Q: The target is an AlpA family phage regulatory protein from Pseudomonadota: MEESTYFPTGPKPAPIKPRSNPAGTLPETGYVRQSHLIPAILPFSGTTLWRKVKDGTFPAPVKLSPRVTAWPVDAIREYLADPESYGTTRAGTED

The starting nanobody, numbered sequentially, is: EVQLVESGGGVVQPGGSLRLSCAASGFTSRADVSYWYRQAAGIERELIASIMGRDNTGYVDSVKGRFTISRDNSENTMYLQMNSLRAEDTGLYYCAKLVPDPSKPGEKPPVFITVWGQGTLVTVSS

Folding the sequences together gives this model.
Amino acid sequence: MEESTYFPTGPKPAPIKPRSNPAGTLPETGYVRQSHLIPAILPFSGTTLWRKVKDGTFPAPVKLSPRVTAWPVDAIREYLADPESYGTTRAGTED
Amino acid sequence: EVQLVESGGGVVQPGGSLRLSCAASGFTSRADVSYWYRQAAGIERELIASIMGRDNTGYVDSVKGRFTISRDNSENTMYLQMNSLRAEDTGLYYCAKLVPDPSKPGEKPPVFITVWGQGTLVTVSS
Repeated sequence: MEESTYFPTGPKPAPIKPRSNPAGTLPETGYVRQSHLIPAILPFSGTTLWRKVKDGTFPAPVKLSPRVTAWPVDAIREYLADPESYGTTRAGTED
Repeated sequence: EVQLVESGGGVVQPGGSLRLSCAASGFTSRADVSYWYRQAAGIERELIASIMGRDNTGYVDSVKGRFTISRDNSENTMYLQMNSLRAEDTGLYYCAKLVPDPSKPGEKPPVFITVWGQGTLVTVSS
């Protein structure tokens, strides 16, 4: 019952203190998870994100623990510097 | 430095339409991710739509099918077409752009910041 019934984008009021960075903000260091990347930073669906990882046109994540998959912020910064050419100048992480 | 100016806000009846514009000046790239956010009174800003390049767009569920984000690459102008407006769409609408931080030049990979416009007010009222 303690989970919020609010959605951040609807007619319903948001929770008083949602756990989020200000939308569109990357931390300077550390890691970000899929829920922080989409849709707030990148306009991808979950399906699109993982296809790009497999194709090597988006950075591969790392596992911080058995249940925690995340991207280093530096990898996201590298992608954002030149998204259209990512994966064309390095052999990707695809198989 | 990048500056953003929104326009096109106003008062509209429920079911009506508005088209917002966001003009960017300064050094920008079509690869920069750009956003529309909105803020109702007493609530934190919330993302509603984003665009990267020409054909990568994203929307939150509450606006899918009603709002369309687009970009005019030759003019550095981004748009939000808002149709079927409802009272809950009332709020201050901001455009935003994720750009390299000018206070940290030479970082590799670059550090990014979000640049915000001043906002344009949309009121949906009968």

A: All structures and effects of edits here are inferred from computer predictions, not measured.

Q: What does Pro110Trp in the binder's CDR3 do?

A: It is strongly disfavored by the calculation. Pro110 rests against target Ala81 and makes a backbone hydrogen bond to target Arg77, whereas the mutant cannot be placed reliably. Tryptophan may be too bulky, or the loop may need proline's rigidity.

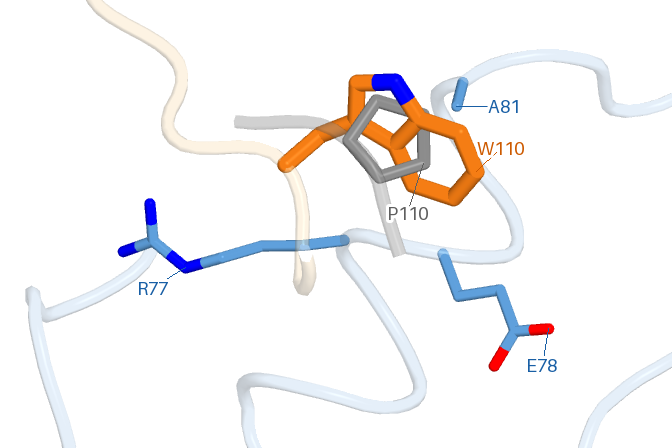
Pro110Trp near target Arg77, Glu78 and Ala81, with the old side chain gray, the new one orange and target residues blue. These views use one predicted model apiece and draw its polar contacts as dashes; only those that persist from model to model count as bonds in the text.

Q: And Ser50Val + Asn56Val + Thr57Ile in CDR2?

A: This scores far below the start. All three original residues graze target Pro43, and Asn56 also brushes target Phe44. The mutant has no dependable binding arrangement, which such light contacts do not explain.

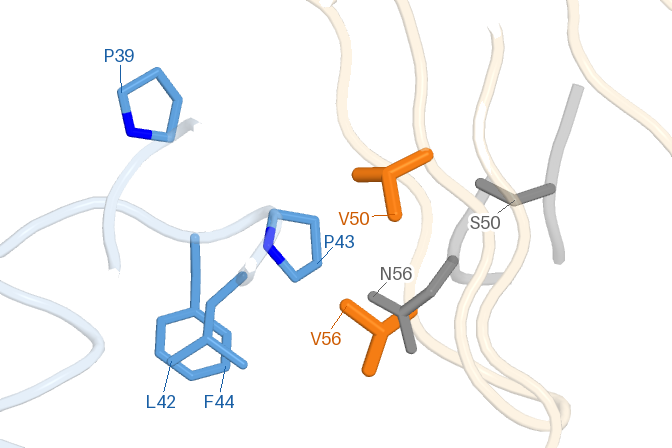
Asn56Val and Ser50Val near target Pro39, Leu42, Pro43 and Phe44.

Q: What about Asn56Thr + Thr57Tyr + Glu107Gln?

A: It scores above the start and becomes the incumbent, the design that receives further edits. Thr56 packs against target Pro43 and Phe44, perhaps because its methyl group suits those nonpolar rings. Binder positions 57 and 107 still only skim target Pro43 and Arg77, respectively, but no edit can be credited alone.

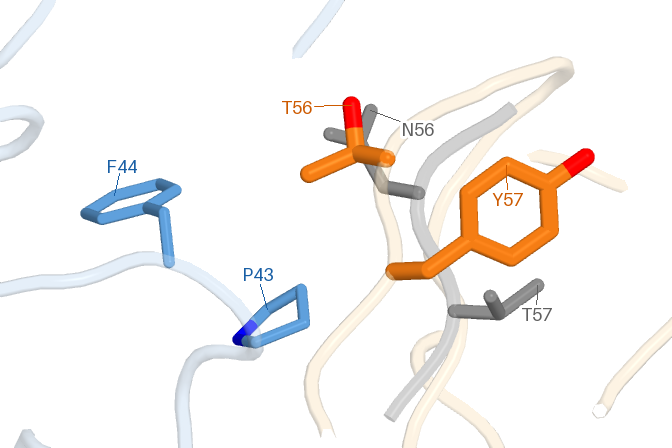
Asn56Thr and Thr57Tyr beside target Pro43 and Phe44.

Q: How does Tyr35Met in CDR1 fare?

A: It is predicted to destabilize the complex greatly. Tyr35 lies against target Ile41 and hydrogen-bonds to its backbone. Methionine offers neither ring nor hydroxyl, which may be why no convincing complex emerges.

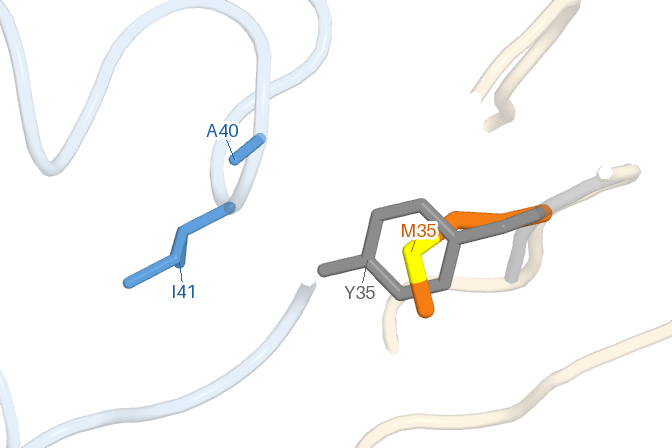
Tyr35Met, overlaid on the earlier pose, with target Ala40 and Ile41.

Q: And Tyr57Leu + Thr114Ser?

A: The pair scores far below the incumbent. Tyr57 only brushes target Pro43, as Thr114 in CDR3 does target Gly24, so the contacts leave it unclear why the mutant's placement becomes uncertain.

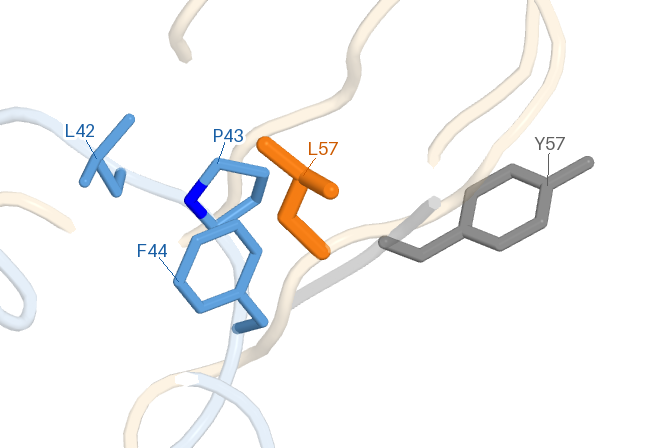
Tyr57Leu, overlaid on the earlier pose, with target Leu42, Pro43 and Phe44.

Q: What happens with Gly58Tyr in CDR2?

A: The calculation favors it, making it the incumbent. Glycine hardly reaches target Pro43, while tyrosine packs against both target Pro39 and Pro43. Aromatic rings pair well with prolines, a likely reason for the gain.

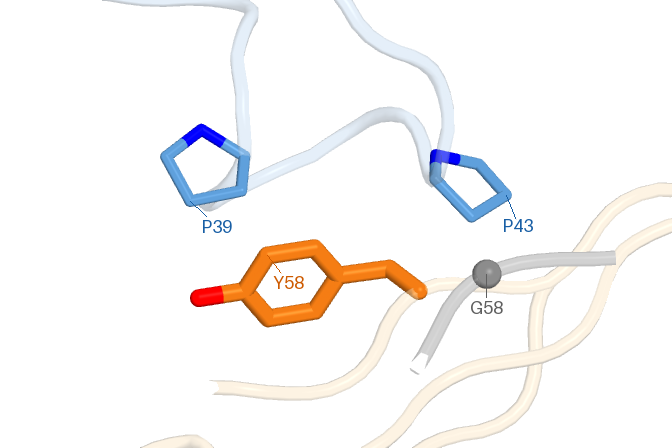
Gly58Tyr beside target Pro39 and Pro43.

Q: What of Val33Pro + Tyr35Phe + Phe112Trp?

A: It is heavily disfavored. In the incumbent, Val33 grazes target Ile41, Pro43 and Leu80, Tyr35 bonds to the target's Ile41 backbone, and Phe112 lies against target Arg77 and Leu80. The mutant has no trustworthy pose, and a constrained CDR1, the missing hydroxyl or the larger CDR3 ring could each contribute.

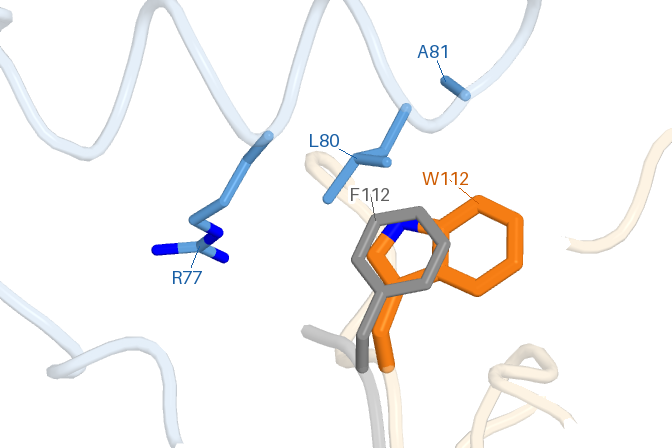
Phe112Trp, overlaid on the earlier pose, with target Arg77, Leu80 and Ala81.

Q: How about Pro110Gln?

A: It scores far below the incumbent. Glutamine merely grazes target Arg77, giving up proline's backbone bond there and its packing against target Ala81. Binder Trp116 also leaves target Pro22, although binder Arg54 gains a salt bridge to target Glu84. Together with the tryptophan result, this suggests proline's shape matters.

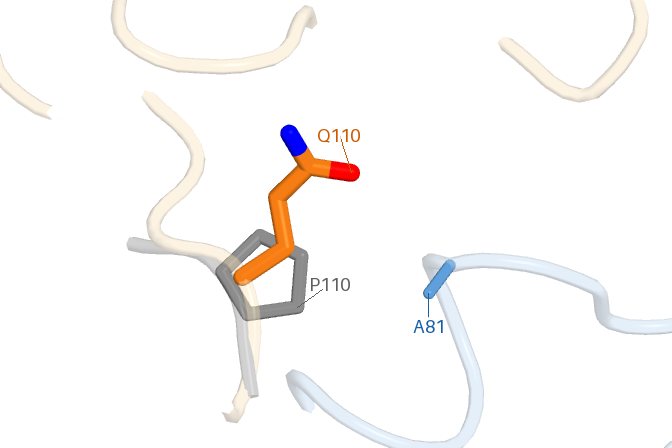
Pro110Gln near target Ala81, with the old binder overlaid on the new pose.

Q: And Tyr35Phe + Lys104Leu?

A: The calculation disfavors it. Phe35 packs against target Ile41 without the hydrogen bond, and Leu104 forfeits lysine's salt bridge to target Glu28. The binder shifts, taking its Trp116 off target Pro22 and bringing its Asp55 near the like-charged target Glu84. Either lost polar contact could matter.

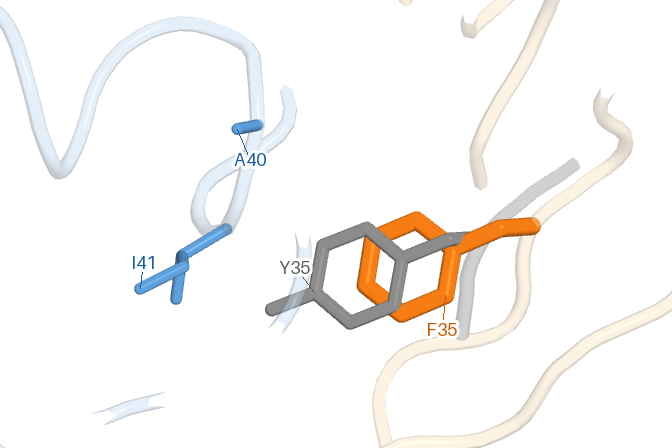
Tyr35Phe beside target Ala40 and Ile41.

Q: What does Leu98Gln in CDR3 do?

A: It is predicted to destabilize the complex severely. Leu98 meets target Leu80, and with glutamine no reliable arrangement appears. A polar amide probably suits this hydrophobic spot poorly.

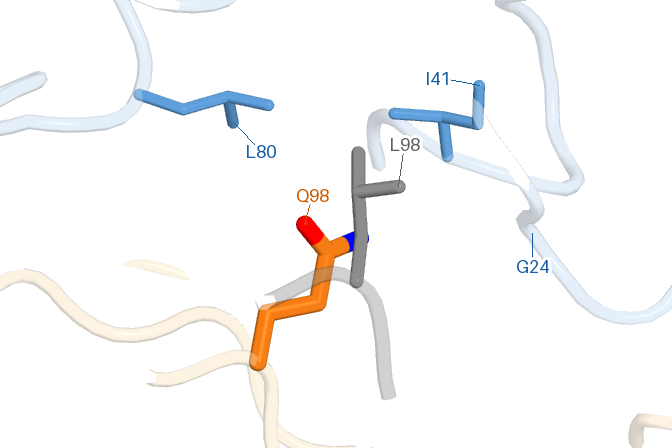
Leu98Gln near target Gly24, Ile41 and Leu80.

Q: What about Asp32Ala + Tyr57Thr?

A: This mutant is favored and becomes the incumbent. Asp32 in CDR1 has no steady partner, whereas alanine settles against target Leu80, plausibly a better neighbor for a methyl than for a charge. The restored Thr57 grazes target Pro43, as tyrosine does. Binder Glu44 gains packing and a salt bridge with target Arg19, while binder Ala31 leaves target Pro83. The two edits' contributions cannot be separated.

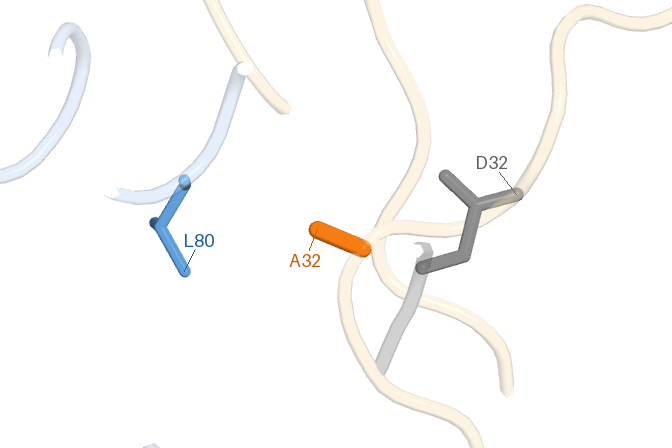
Asp32Ala beside target Leu80.

Q: And Val33Arg + Ser50Ile?

A: It scores far below the incumbent. Val33 lightly touches target Ile41, Pro43 and Leu80, and Ser50 skims that same proline. The mutant cannot be positioned with confidence, perhaps because this nonpolar patch accommodates extra charge or bulk poorly.

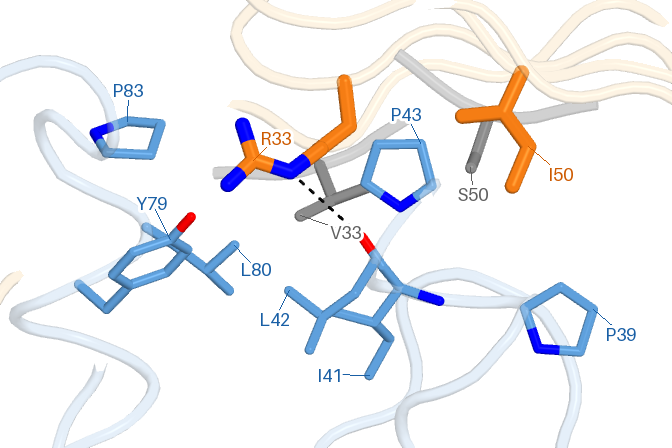
Val33Arg and Ser50Ile near target Ile41, Pro43, Tyr79 and Leu80.

Q: How does Val33Leu + Thr57Ile + Thr114Ala compare?

A: It is disfavored. Leu33 packs more fully against target Pro43, while the other two positions stay marginal. Binder Ala32 and Leu98 both leave target Leu80, for target Pro83 and Ala23 respectively, and binder Phe112 adds target Ala81. Poorer coverage of the target leucine may outweigh those gains.

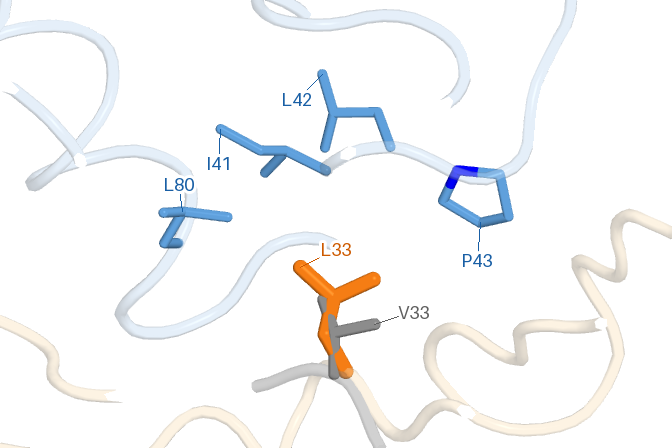
Val33Leu among target Ile41, Leu42, Pro43 and Leu80.

Q: What of Tyr35Glu + Gly53Glu?

A: The calculation strongly disfavors it and finds no credible pose. Glu35 removes the ring and hydroxyl that engage target Ile41, and Glu53 adds negative charge where glycine brushes target Glu84. Either could be responsible.

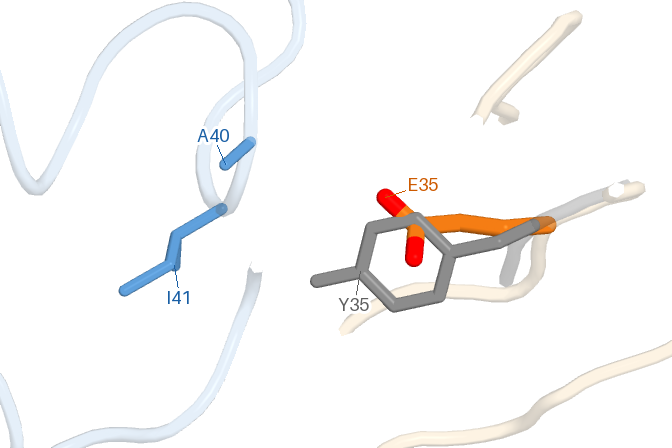
Tyr35Glu, overlaid on the earlier pose, with target Ala40 and Ile41.

Q: And Ala32Val + Tyr35Trp?

A: It scores far below the incumbent. Val32 keeps target Leu80 and adds target Pro83. Trp35 trades target Ile41 for packing against target Gly24 and a hydrogen bond to the target's Ala40 backbone. Binder Leu47 gains target Pro39, but binder Glu44 and Leu98 lose target Arg19 and Leu80, respectively. The added bulk seems to rearrange the interface unhelpfully.

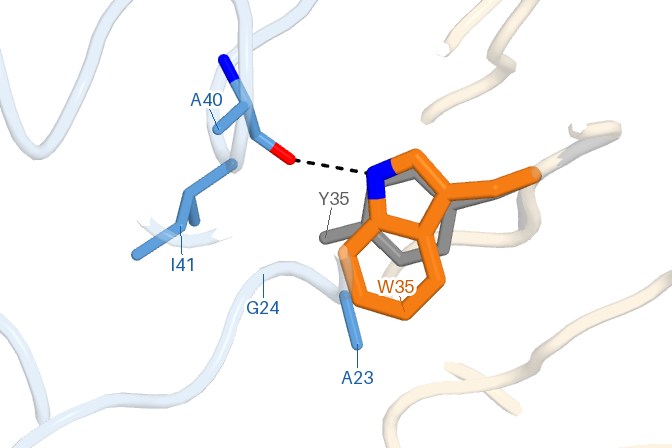
Tyr35Trp near target Ala23, Gly24, Ala40 and Ile41, with the old binder overlaid on the new pose.

Q: What happens with Thr56Ile + Pro109Glu?

A: It is predicted to destabilize the complex. Ile56 retains target Pro43 and Phe44. Pro109 packs against target Asp74, Arg77 and Glu78; glutamate forms a salt bridge and backbone bond with that arginine, but sits against the aspartate, which may repel it. The binder shifts, its Phe112 gaining target Ala81, its Glu44 losing target Arg19, and its Arg54 losing a backbone bond to target Glu84.

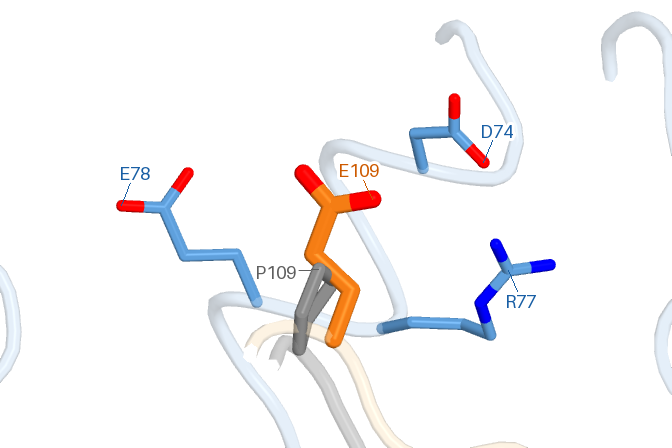
Pro109Glu near target Asp74, Arg77 and Glu78, with the old binder overlaid on the new pose.

Q: How about Met52Leu + Ser103Lys?

A: It scores about level with the incumbent, which stays. Met52 spans target Pro43, Phe44, Tyr79 and Pro83, while leucine keeps only the prolines. Neither residue at binder position 103 makes steady contact. The pose shifts and binder Glu44 loses target Arg19, so the contacts do not explain the tie.

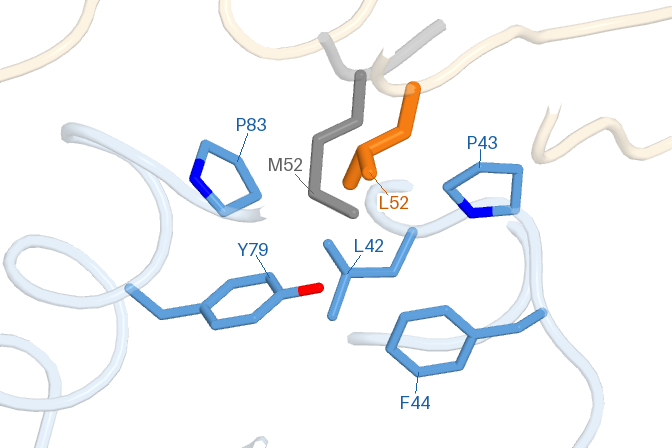
Met52Leu among target Leu42, Pro43, Phe44, Tyr79 and Pro83.

Q: And Lys108Pro + Ile113Glu?

A: This mutant scores below the incumbent. Neither CDR3 position steadily touches the target before or after, yet binder Glu44 parts from target Arg19. An indirect effect on loop shape is possible.

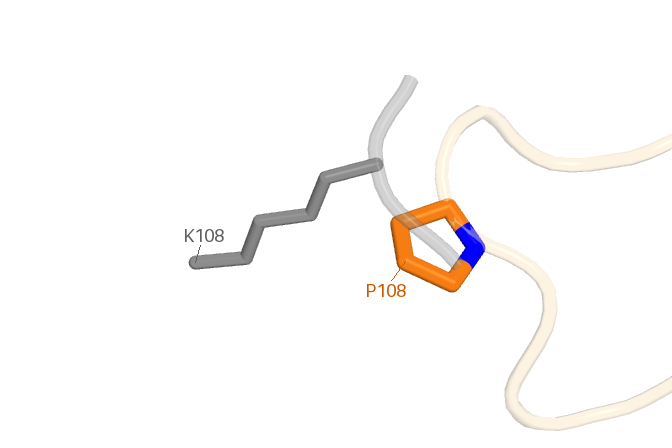
Lys108Pro, with no target residue close enough to be drawn.

Q: Which design ranks highest overall?

A: The one carrying Asp32Ala + Asn56Thr + Gly58Tyr + Glu107Gln. It scores far above the start, and its predicted interface is moderately confident. Its sequence is: EVQLVESGGGVVQPGGSLRLSCAASGFTSRAAVSYWYRQAAGIERELIASIMGRDTTYYVDSVKGRFTISRDNSENTMYLQMNSLRAEDTGLYYCAKLVPDPSKPGQKPPVFITVWGQGTLVTVSS

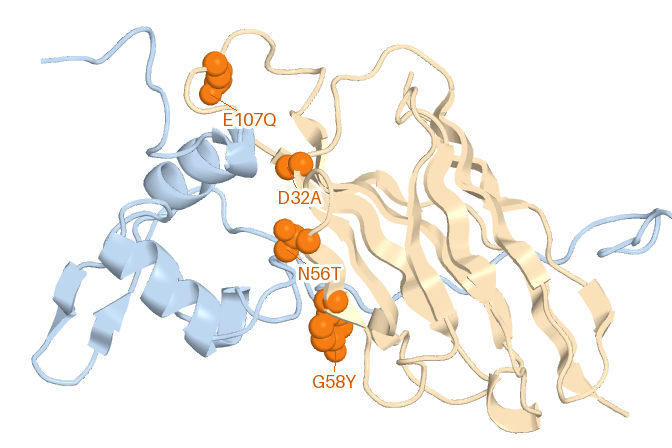
The final complex, with the target pale blue, the binder pale orange and side chains that differ from the start as orange spheres.

Q: What does this target want from a binder?

A: The predictions favor close-fitting, largely nonpolar coverage of two areas. On the target loop from Pro39 to Phe44, they favor binder Tyr35 with both ring and hydroxyl, an aromatic at 58, threonine at 56, and methionine or perhaps leucine at 52. On the target helix around Arg77 and Leu80, they favor a small nonpolar binder residue at 32, hydrophobic Leu98 and Phe112, and prolines at 109 and 110. Around these, binder framework residues Tyr37, Glu44 and Trp116 engage target Ala23, Arg19 and Pro22, respectively.

Single edits support the choices at binder positions 35, 58, 98 and 110; the rest are inferred from combinations or contacts. The predictions argue against replacing binder Tyr35 or Pro110 or making 98 polar and, more tentatively, against enlarging 33 or 50 or placing acidic side chains beside target Asp74 or Glu84.